# Minibinder design against a molybdopterin synthase sulfur carrier subunit

A phenylalanine on a strand near the C-terminus marks this site on the molybdopterin synthase sulfur carrier subunit from Gammaproteobacteria. Its ring lies among other nonpolar side chains, bordered by polar loops and the protein's tail. Every structure and outcome described here was computed, not measured.

Target sequence: MINIKVLFFANFRELLGCSSMSVELKANADIGDLCDAIKEKGENWSALFSNVQSNVKTDLQSKLMIAVNQEMTTLEYSLKNGDEVAFFPPVTGG

Starting binder: PSAEEIAREIARRIVERHRELGLSIASPAGKRLLLDLMAELQEEYSKRYGARNSERIKEALARGVREARRILREEQGISAEEEEEENQ

In silico complex, binder last:
């Protein structure tokens, strides 16, 4: 099992009511697995990441910004114990 | 401006903020500043160039952050291993 520290920025903090959380995953889990685990915590959590796994025809990476240990990454990044994953929602422009 | 031009500006701004505050990129405070800047710059450039440019801005931010970290690591004499050890 690995433990991941998750950070939420911008309006994700307001939507969730927290700025961080810890998530336990199986070894060799990727960021997609992390998102699935977060989505199972409730409907607010599920709505936050509703497009992460199911949007094959649309590049969800282009709409959601994810960083691991302060470096931008993709949904297929293999997580290691102690990794810090930050989620930044897409911002709406004018 | 192109993603590359925006990326260079982003890198310069991140480096200058760390220099100005005297923060090591390997320190918890320096790492937090970098993450805060990522969120701030994403919002700033999205407002400036519009949501239709969100892909270009995301690409620029990714490049800019990577370049800024490289510059700061070299200036501060920090290896990638030392920076990763501070993530714990």

The 88-residue binder began with helix 2 across the target's F9, F88, M65 and V91, and helix 3 beside the target's loop from Q61 to M72. A script chose the mutations, all in the binder. Each candidate was built on and compared with the template, the best design up to that point.

## 1. Positions 35, 39 and 69

With L35I, A39M and R69K, the candidate was expected to be a weaker binder. No reliable pose emerged, so the template stayed. Binder L35 had packed against target F9 and Q70, A39 against target F9 and F88, and R69 had formed a salt bridge with target E71. Branching at 35 or bulk at 39 may have crowded the aromatic rings.

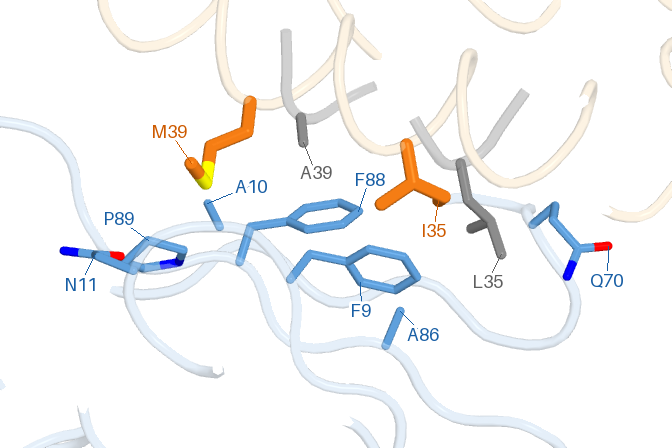
L35I and A39M near target F9, Q70 and F88, with old side chains gray, new ones orange and target residues blue. Dashes in these pictures mark polar contacts in a single prediction; some don't hold up in repeat predictions, and the text doesn't count them.

## 2. Positions 34, 43 and 62

L34M, E43Y and A62P together underperformed badly in silico and were dropped. Binder L34 had rested on target Q70 and A62 on target M72, while E43 had no stable partner. The variant could not be placed with confidence. Proline lacks the amide hydrogen a helix needs, so distortion of helix 3 is a plausible cause.

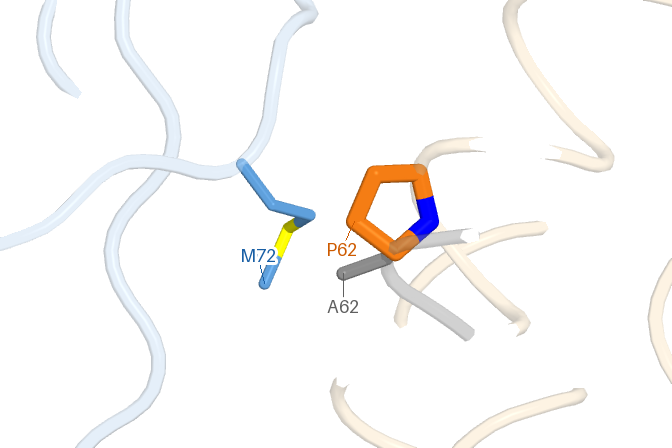
A62P beside target M72.

## 3. Positions 13, 42, 51 and 58

R13L, Q42N, A51Q and K58R left the modelled interface about level, and the template stood. Binder R58 added a hydrogen bond to the backbone of target K63, alongside those lysine had made to Q61 and L64. The shorter N42 kept target M65 but lost V91, and Q51 traded target G93 for a brush with T92. Position 13 stayed out of contact. Gains and losses may have cancelled.

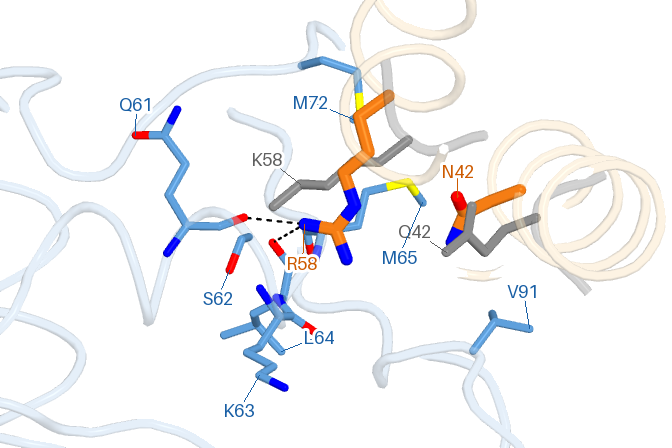
K58R and Q42N with target Q61 through M65 and V91.

## 4. Positions 36, 42, 51 and 58

D36E, Q42H, A51L and K58R produced an expected stronger binder, which became the template. The longer E36 packed on target F9, which aspartate had only grazed. H42 held both target M65 and V91, R58 hydrogen-bonded to the target backbone at K63 and L64, and L51 lightly touched the tail. Binder L35 also gained target F88. Since K58R had appeared in the level candidate too, fuller coverage of the nonpolar patch may have mattered.

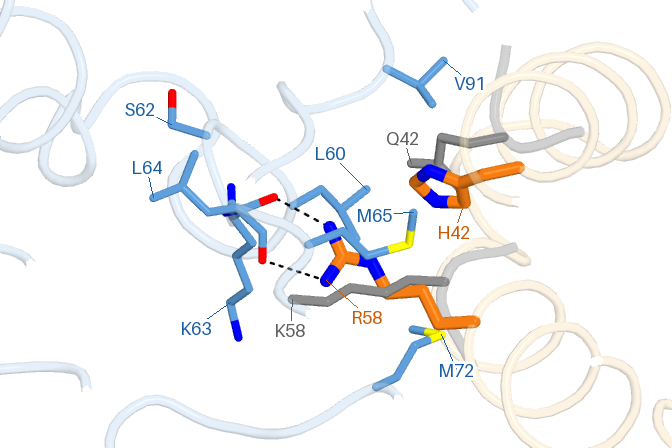
K58R and Q42H with target K63, L64, M65 and V91.

## 5. Positions 46 and 69

Under S46W and R69L, the modelled interface deteriorated sharply, leaving no dependable pose and nothing to carry forward. Binder S46 had sat against target V91, where tryptophan may not fit. Leucine at 69 could not replace arginine's salt bridge to target E71. Either change could have been responsible.

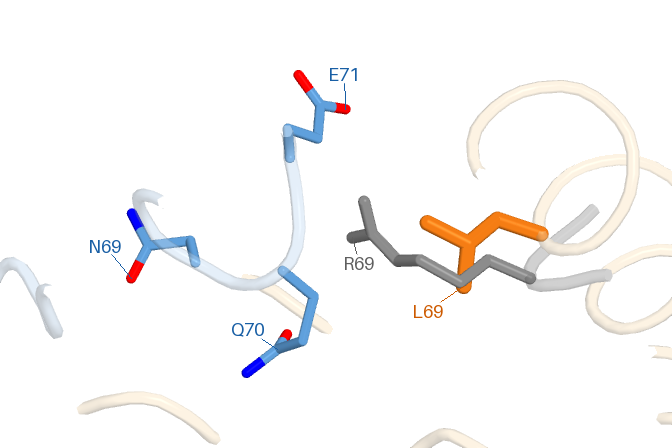
R69L beside target N69, Q70 and E71.

## 6. Positions 31, 58, 69 and 83

K31H, R58Q, R69L and E83S were expected to hurt severely and were discarded. The prediction gave no trustworthy pose. Binder K31 had packed on target Q70, which E83 only brushed. Replacing both arginines removed the groups that bonded to the target's K63–L64 backbone and E71, perhaps loosening helix 3 at two points.

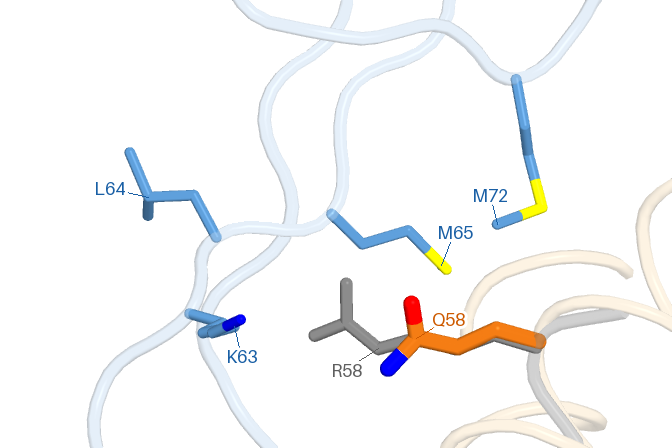
R58Q, laid onto the earlier design's pose, near target K63, L64, M65 and M72.

## 7. Positions 31, 34 and 35

The candidate carrying K31R, L34P and L35I was expected to be a far weaker binder and was set aside. All three original residues had touched target Q70, and L35 also lay on target F9, A86 and F88. No convincing pose remained. Proline next to a beta-branched residue probably disturbed helix 2 at the heart of the interface.

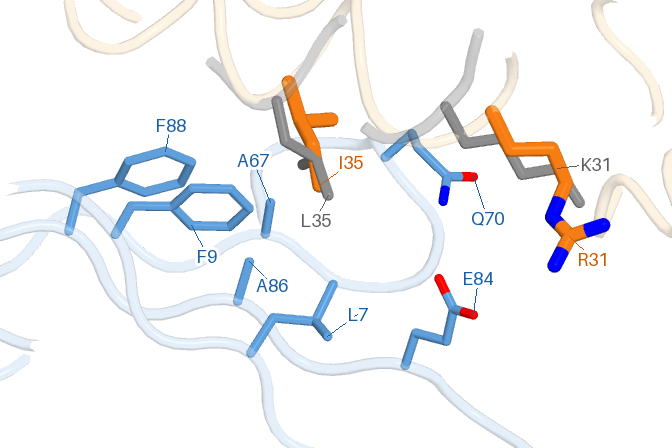
L35I and K31R near target F9, Q70, A86 and F88.

## 8. Positions 35, 58 and 69

L35M, R58K and R69F fell far behind the template in silico and were not kept. The complex was too uncertain to read new contacts from. Lysine at 58 had bonded to the target backbone in the starting design, so suspicion falls more on altering the leucine over target F88 or removing the charge facing target E71.

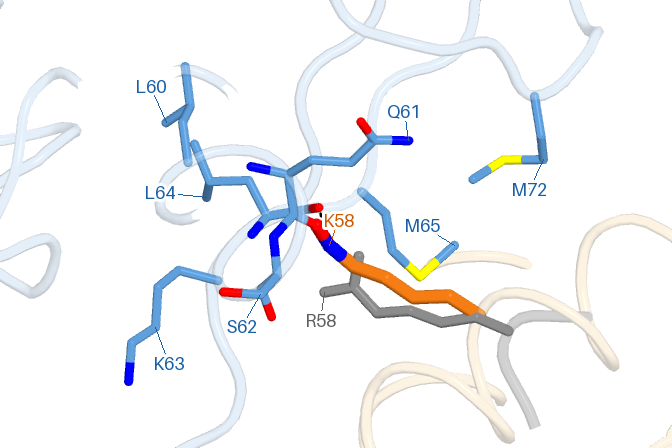
R58K beside target L60 through M65.

## 9. Positions 39 and 54

A39G and S54E were expected to help, and both entered the template. Alanine had packed on target F88, whereas glycine only skimmed it and M65. E54 lightly reached target S62 and V91, where serine had no lasting contact. Binder R32 gained packing on target L7 and a salt bridge to target E84. Losing the methyl group may have let helix 2 settle differently, though neither mutation was tested alone.

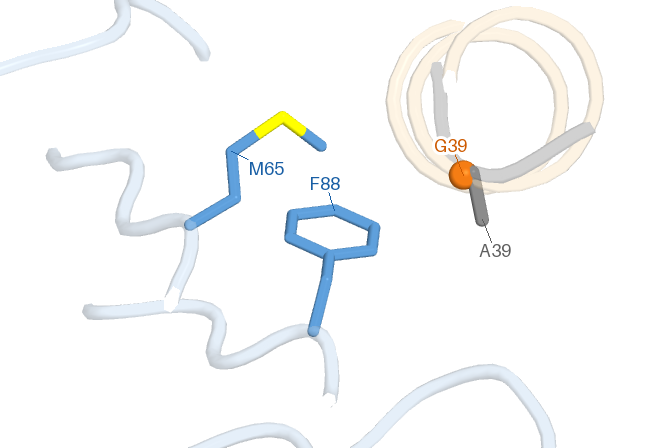
A39G facing target M65 and F88.

## 10. Positions 25, 46, 53 and 80

With I25V, S46T, N53R and A80E, the candidate outperformed the template in silico and replaced it. T46 packed on target V91 as serine had, with an extra methyl suited to a nonpolar partner. The other three made no steady target contact before or after. Binder M38 lost target M72, H42 lost target V91, and R32 came near the like-charged target K5. These contacts do not explain the gain.

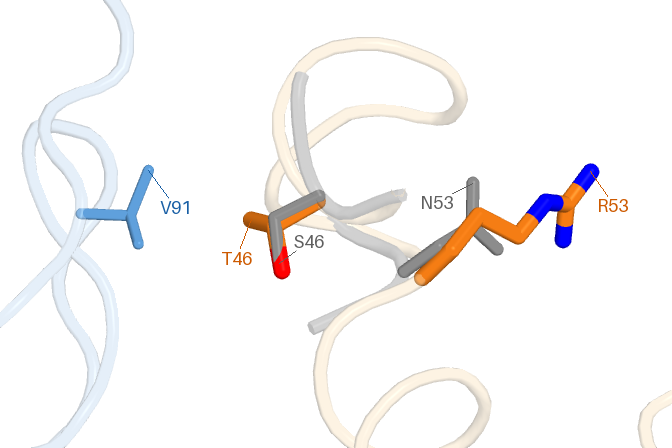
S46T and N53R, with target V91.

## 11. Positions 32, 43, 51 and 58

After R32F, E43S, L51S and R58F, the modelled interface deteriorated greatly, so the template held. By now binder L51 lay along target L60, Q61, S62 and G93, with a backbone hydrogen bond to target K57; serine kept none of this. F58 packed on target M65 and M72 but could not donate arginine's hydrogen bonds. F32 exchanged target L7 and the E84 salt bridge for F9, while S43 retained target V91. Nonpolar packing apparently could not cover these losses.

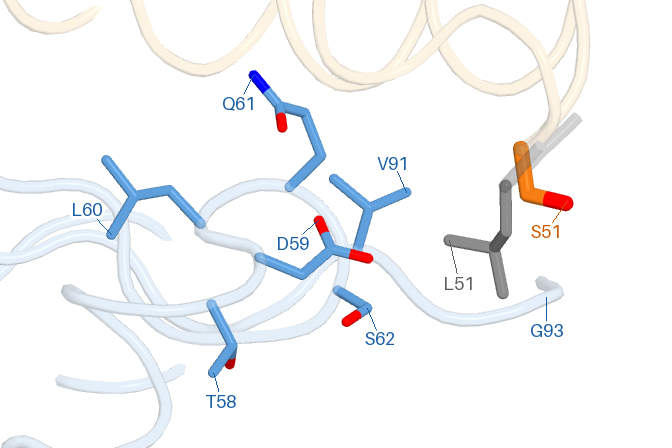
L51S near target L60, Q61, S62 and G93.

## 12. Positions 34, 38 and 54

L34V, M38Y and E54L yielded an expected much weaker binder, which went no further. Y38 kept target M65 and F88, lost A67, and hydrogen-bonded to the target backbone at Q70 and M72. V34 still touched target Q70, and L54 moved from target K57 and S62 to L60. Binder E43 and K47 lost target V91, and R32 lost target L7. The larger ring may have displaced helix 2 despite its new bonds.

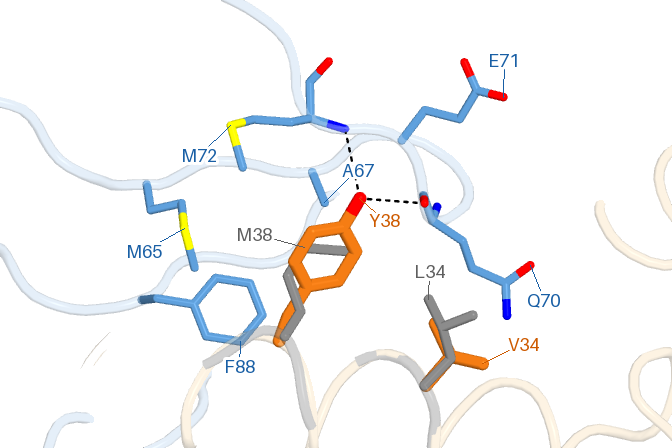
M38Y and L34V among target M65, A67, Q70, M72 and F88.

## 13. Positions 34, 42 and 87

L34H, H42F and N87Y underperformed by a wide margin in silico and were left out. Yet F42 extended from target M65 to S62 and V91, and Y87 kept target N69 while adding hydrogen bonds to Q70 and E84. H34 only grazed target Q70, where leucine had packed. That loss may have mattered, but the contacts explain so large a decline poorly.

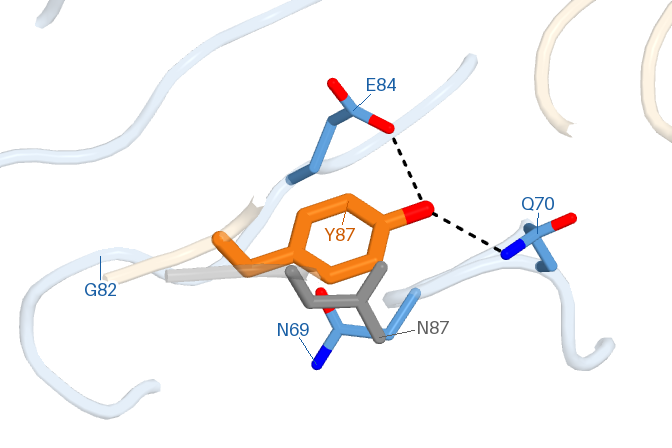
N87Y near target N69, Q70 and E84.

## 14. Positions 31, 47 and 69

K31V, K47M and R69H were expected to hurt heavily and were not adopted. Binder K31 had packed on target Q70 and K47 on target V91, while R69 only brushed target N69, Q70 and E71. No credible pose was found, as with every earlier replacement of R69. A long cation may matter there even without a steady salt bridge, although R69 was never changed alone.

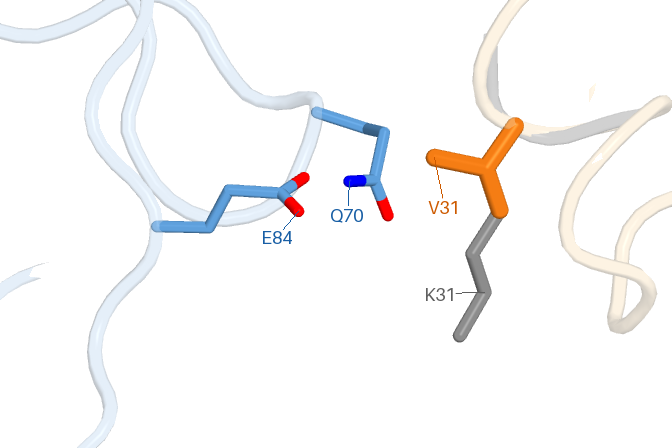
K31V, laid onto the earlier design's pose, near target Q70 and E84.

## 15. Positions 32 and 62

The pair R32Q and A62M made the modelled interface deteriorate steeply, and the template remained. Q32 packed on target F9, giving up L7 and the E84 salt bridge. M62 touched target M72 as alanine had. Farther away, binder L51 lost its backbone bond to target K57, suggesting that the lost charge or added bulk had shifted the binder.

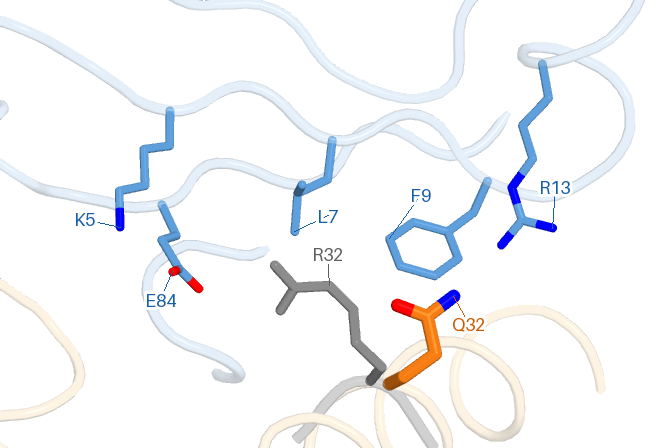
R32Q near target L7, F9 and E84.

## 16. Positions 32, 43, 51 and 54

R32K, E43M, L51Y and E54D underperformed in silico and were passed over. K32 kept the charge but no stable target contact. Y51 left the target's K57–S62 loop and merely brushed V91, and the shorter D54 lost target K57 and barely reached S62. M43 retained target V91. Side-chain length and shape seem to have mattered beyond charge alone.

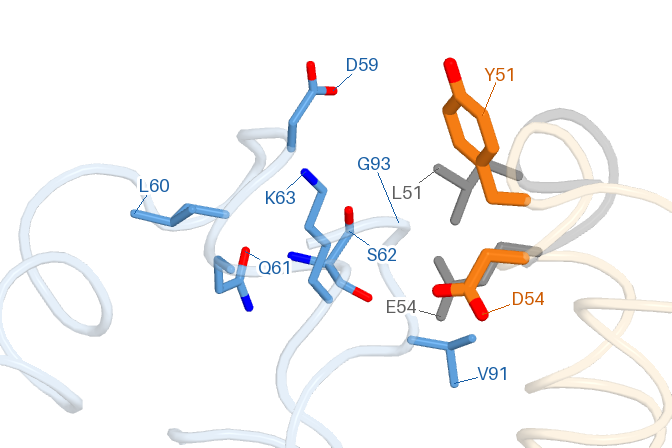
L51Y and E54D near target L60, Q61, S62 and V91.

## 17. Positions 45, 47 and 59

Y45F, K47A and E59R gave an expected stronger binder and were carried forward. Positions 45 and 59 had no steady target contact either way, and A47 gave up lysine's packing on target V91. Binder H42 regained target V91, L51 added target D59, and R58 packed on target K63, while R32 lost target L7 and moved away from K5. Any benefit was probably indirect, through how the helices sat.

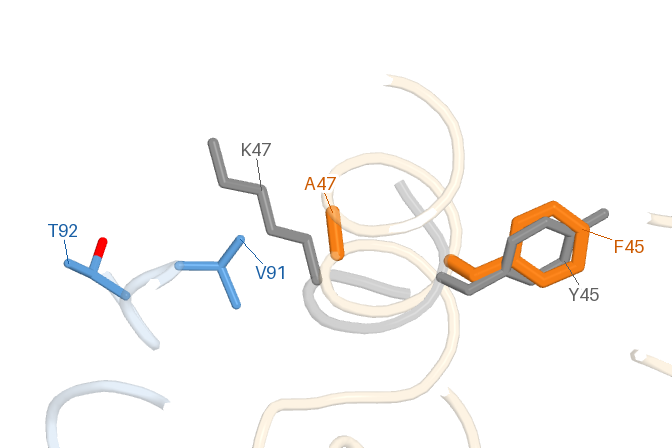
K47A and Y45F near target V91 and T92.

## The final design

Candidate 17 was the best overall, with a confidently predicted interface, and was expected to be a far stronger binder than the start. It carried I25V, D36E, A39G, Q42H, Y45F, S46T, K47A, A51L, N53R, S54E, K58R, E59R and A80E.

Final binder: PSAEEIAREIARRIVERHRELGLSVASPAGKRLLLELMGELHEEFTARYGLRREERIRRALARGVREARRILREEQGISEEEEEEENQ

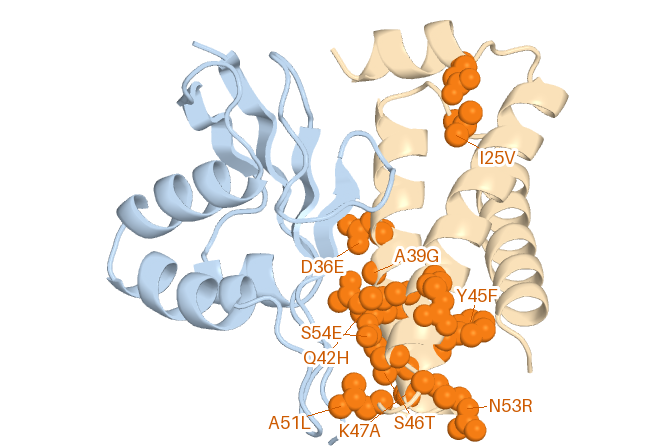
The final complex, with the target pale blue, the binder pale orange and side chains that differ from the start as orange spheres.

## What the target wants

Mutations always came in groups, so preferences at single positions are inferences. The predictions favored moderately sized nonpolar side chains at the center: binder L35 and M38 over target F88, with L61 and A62 on target M72. They favored a very small residue at binder position 39, and H42, E43 and T46 around target V91.

At the rim, they favored binder L51 along the target's K57–S62 loop, E54 beside target S62, and a long hydrogen-bond donor, R58, facing the target's K63–L64 backbone. Binder K31, L34 and R69 surrounded target Q70, and E36 paired with target R13. Arginine was also preferred at binder position 32, although it ended on target F9 without its earlier salt bridge.

The predictions disfavored candidates that put proline in the interface helices, placed large aromatics at binder positions 38, 42, 46 or 51, or replaced binder R32, L34, L35, A62 or R69.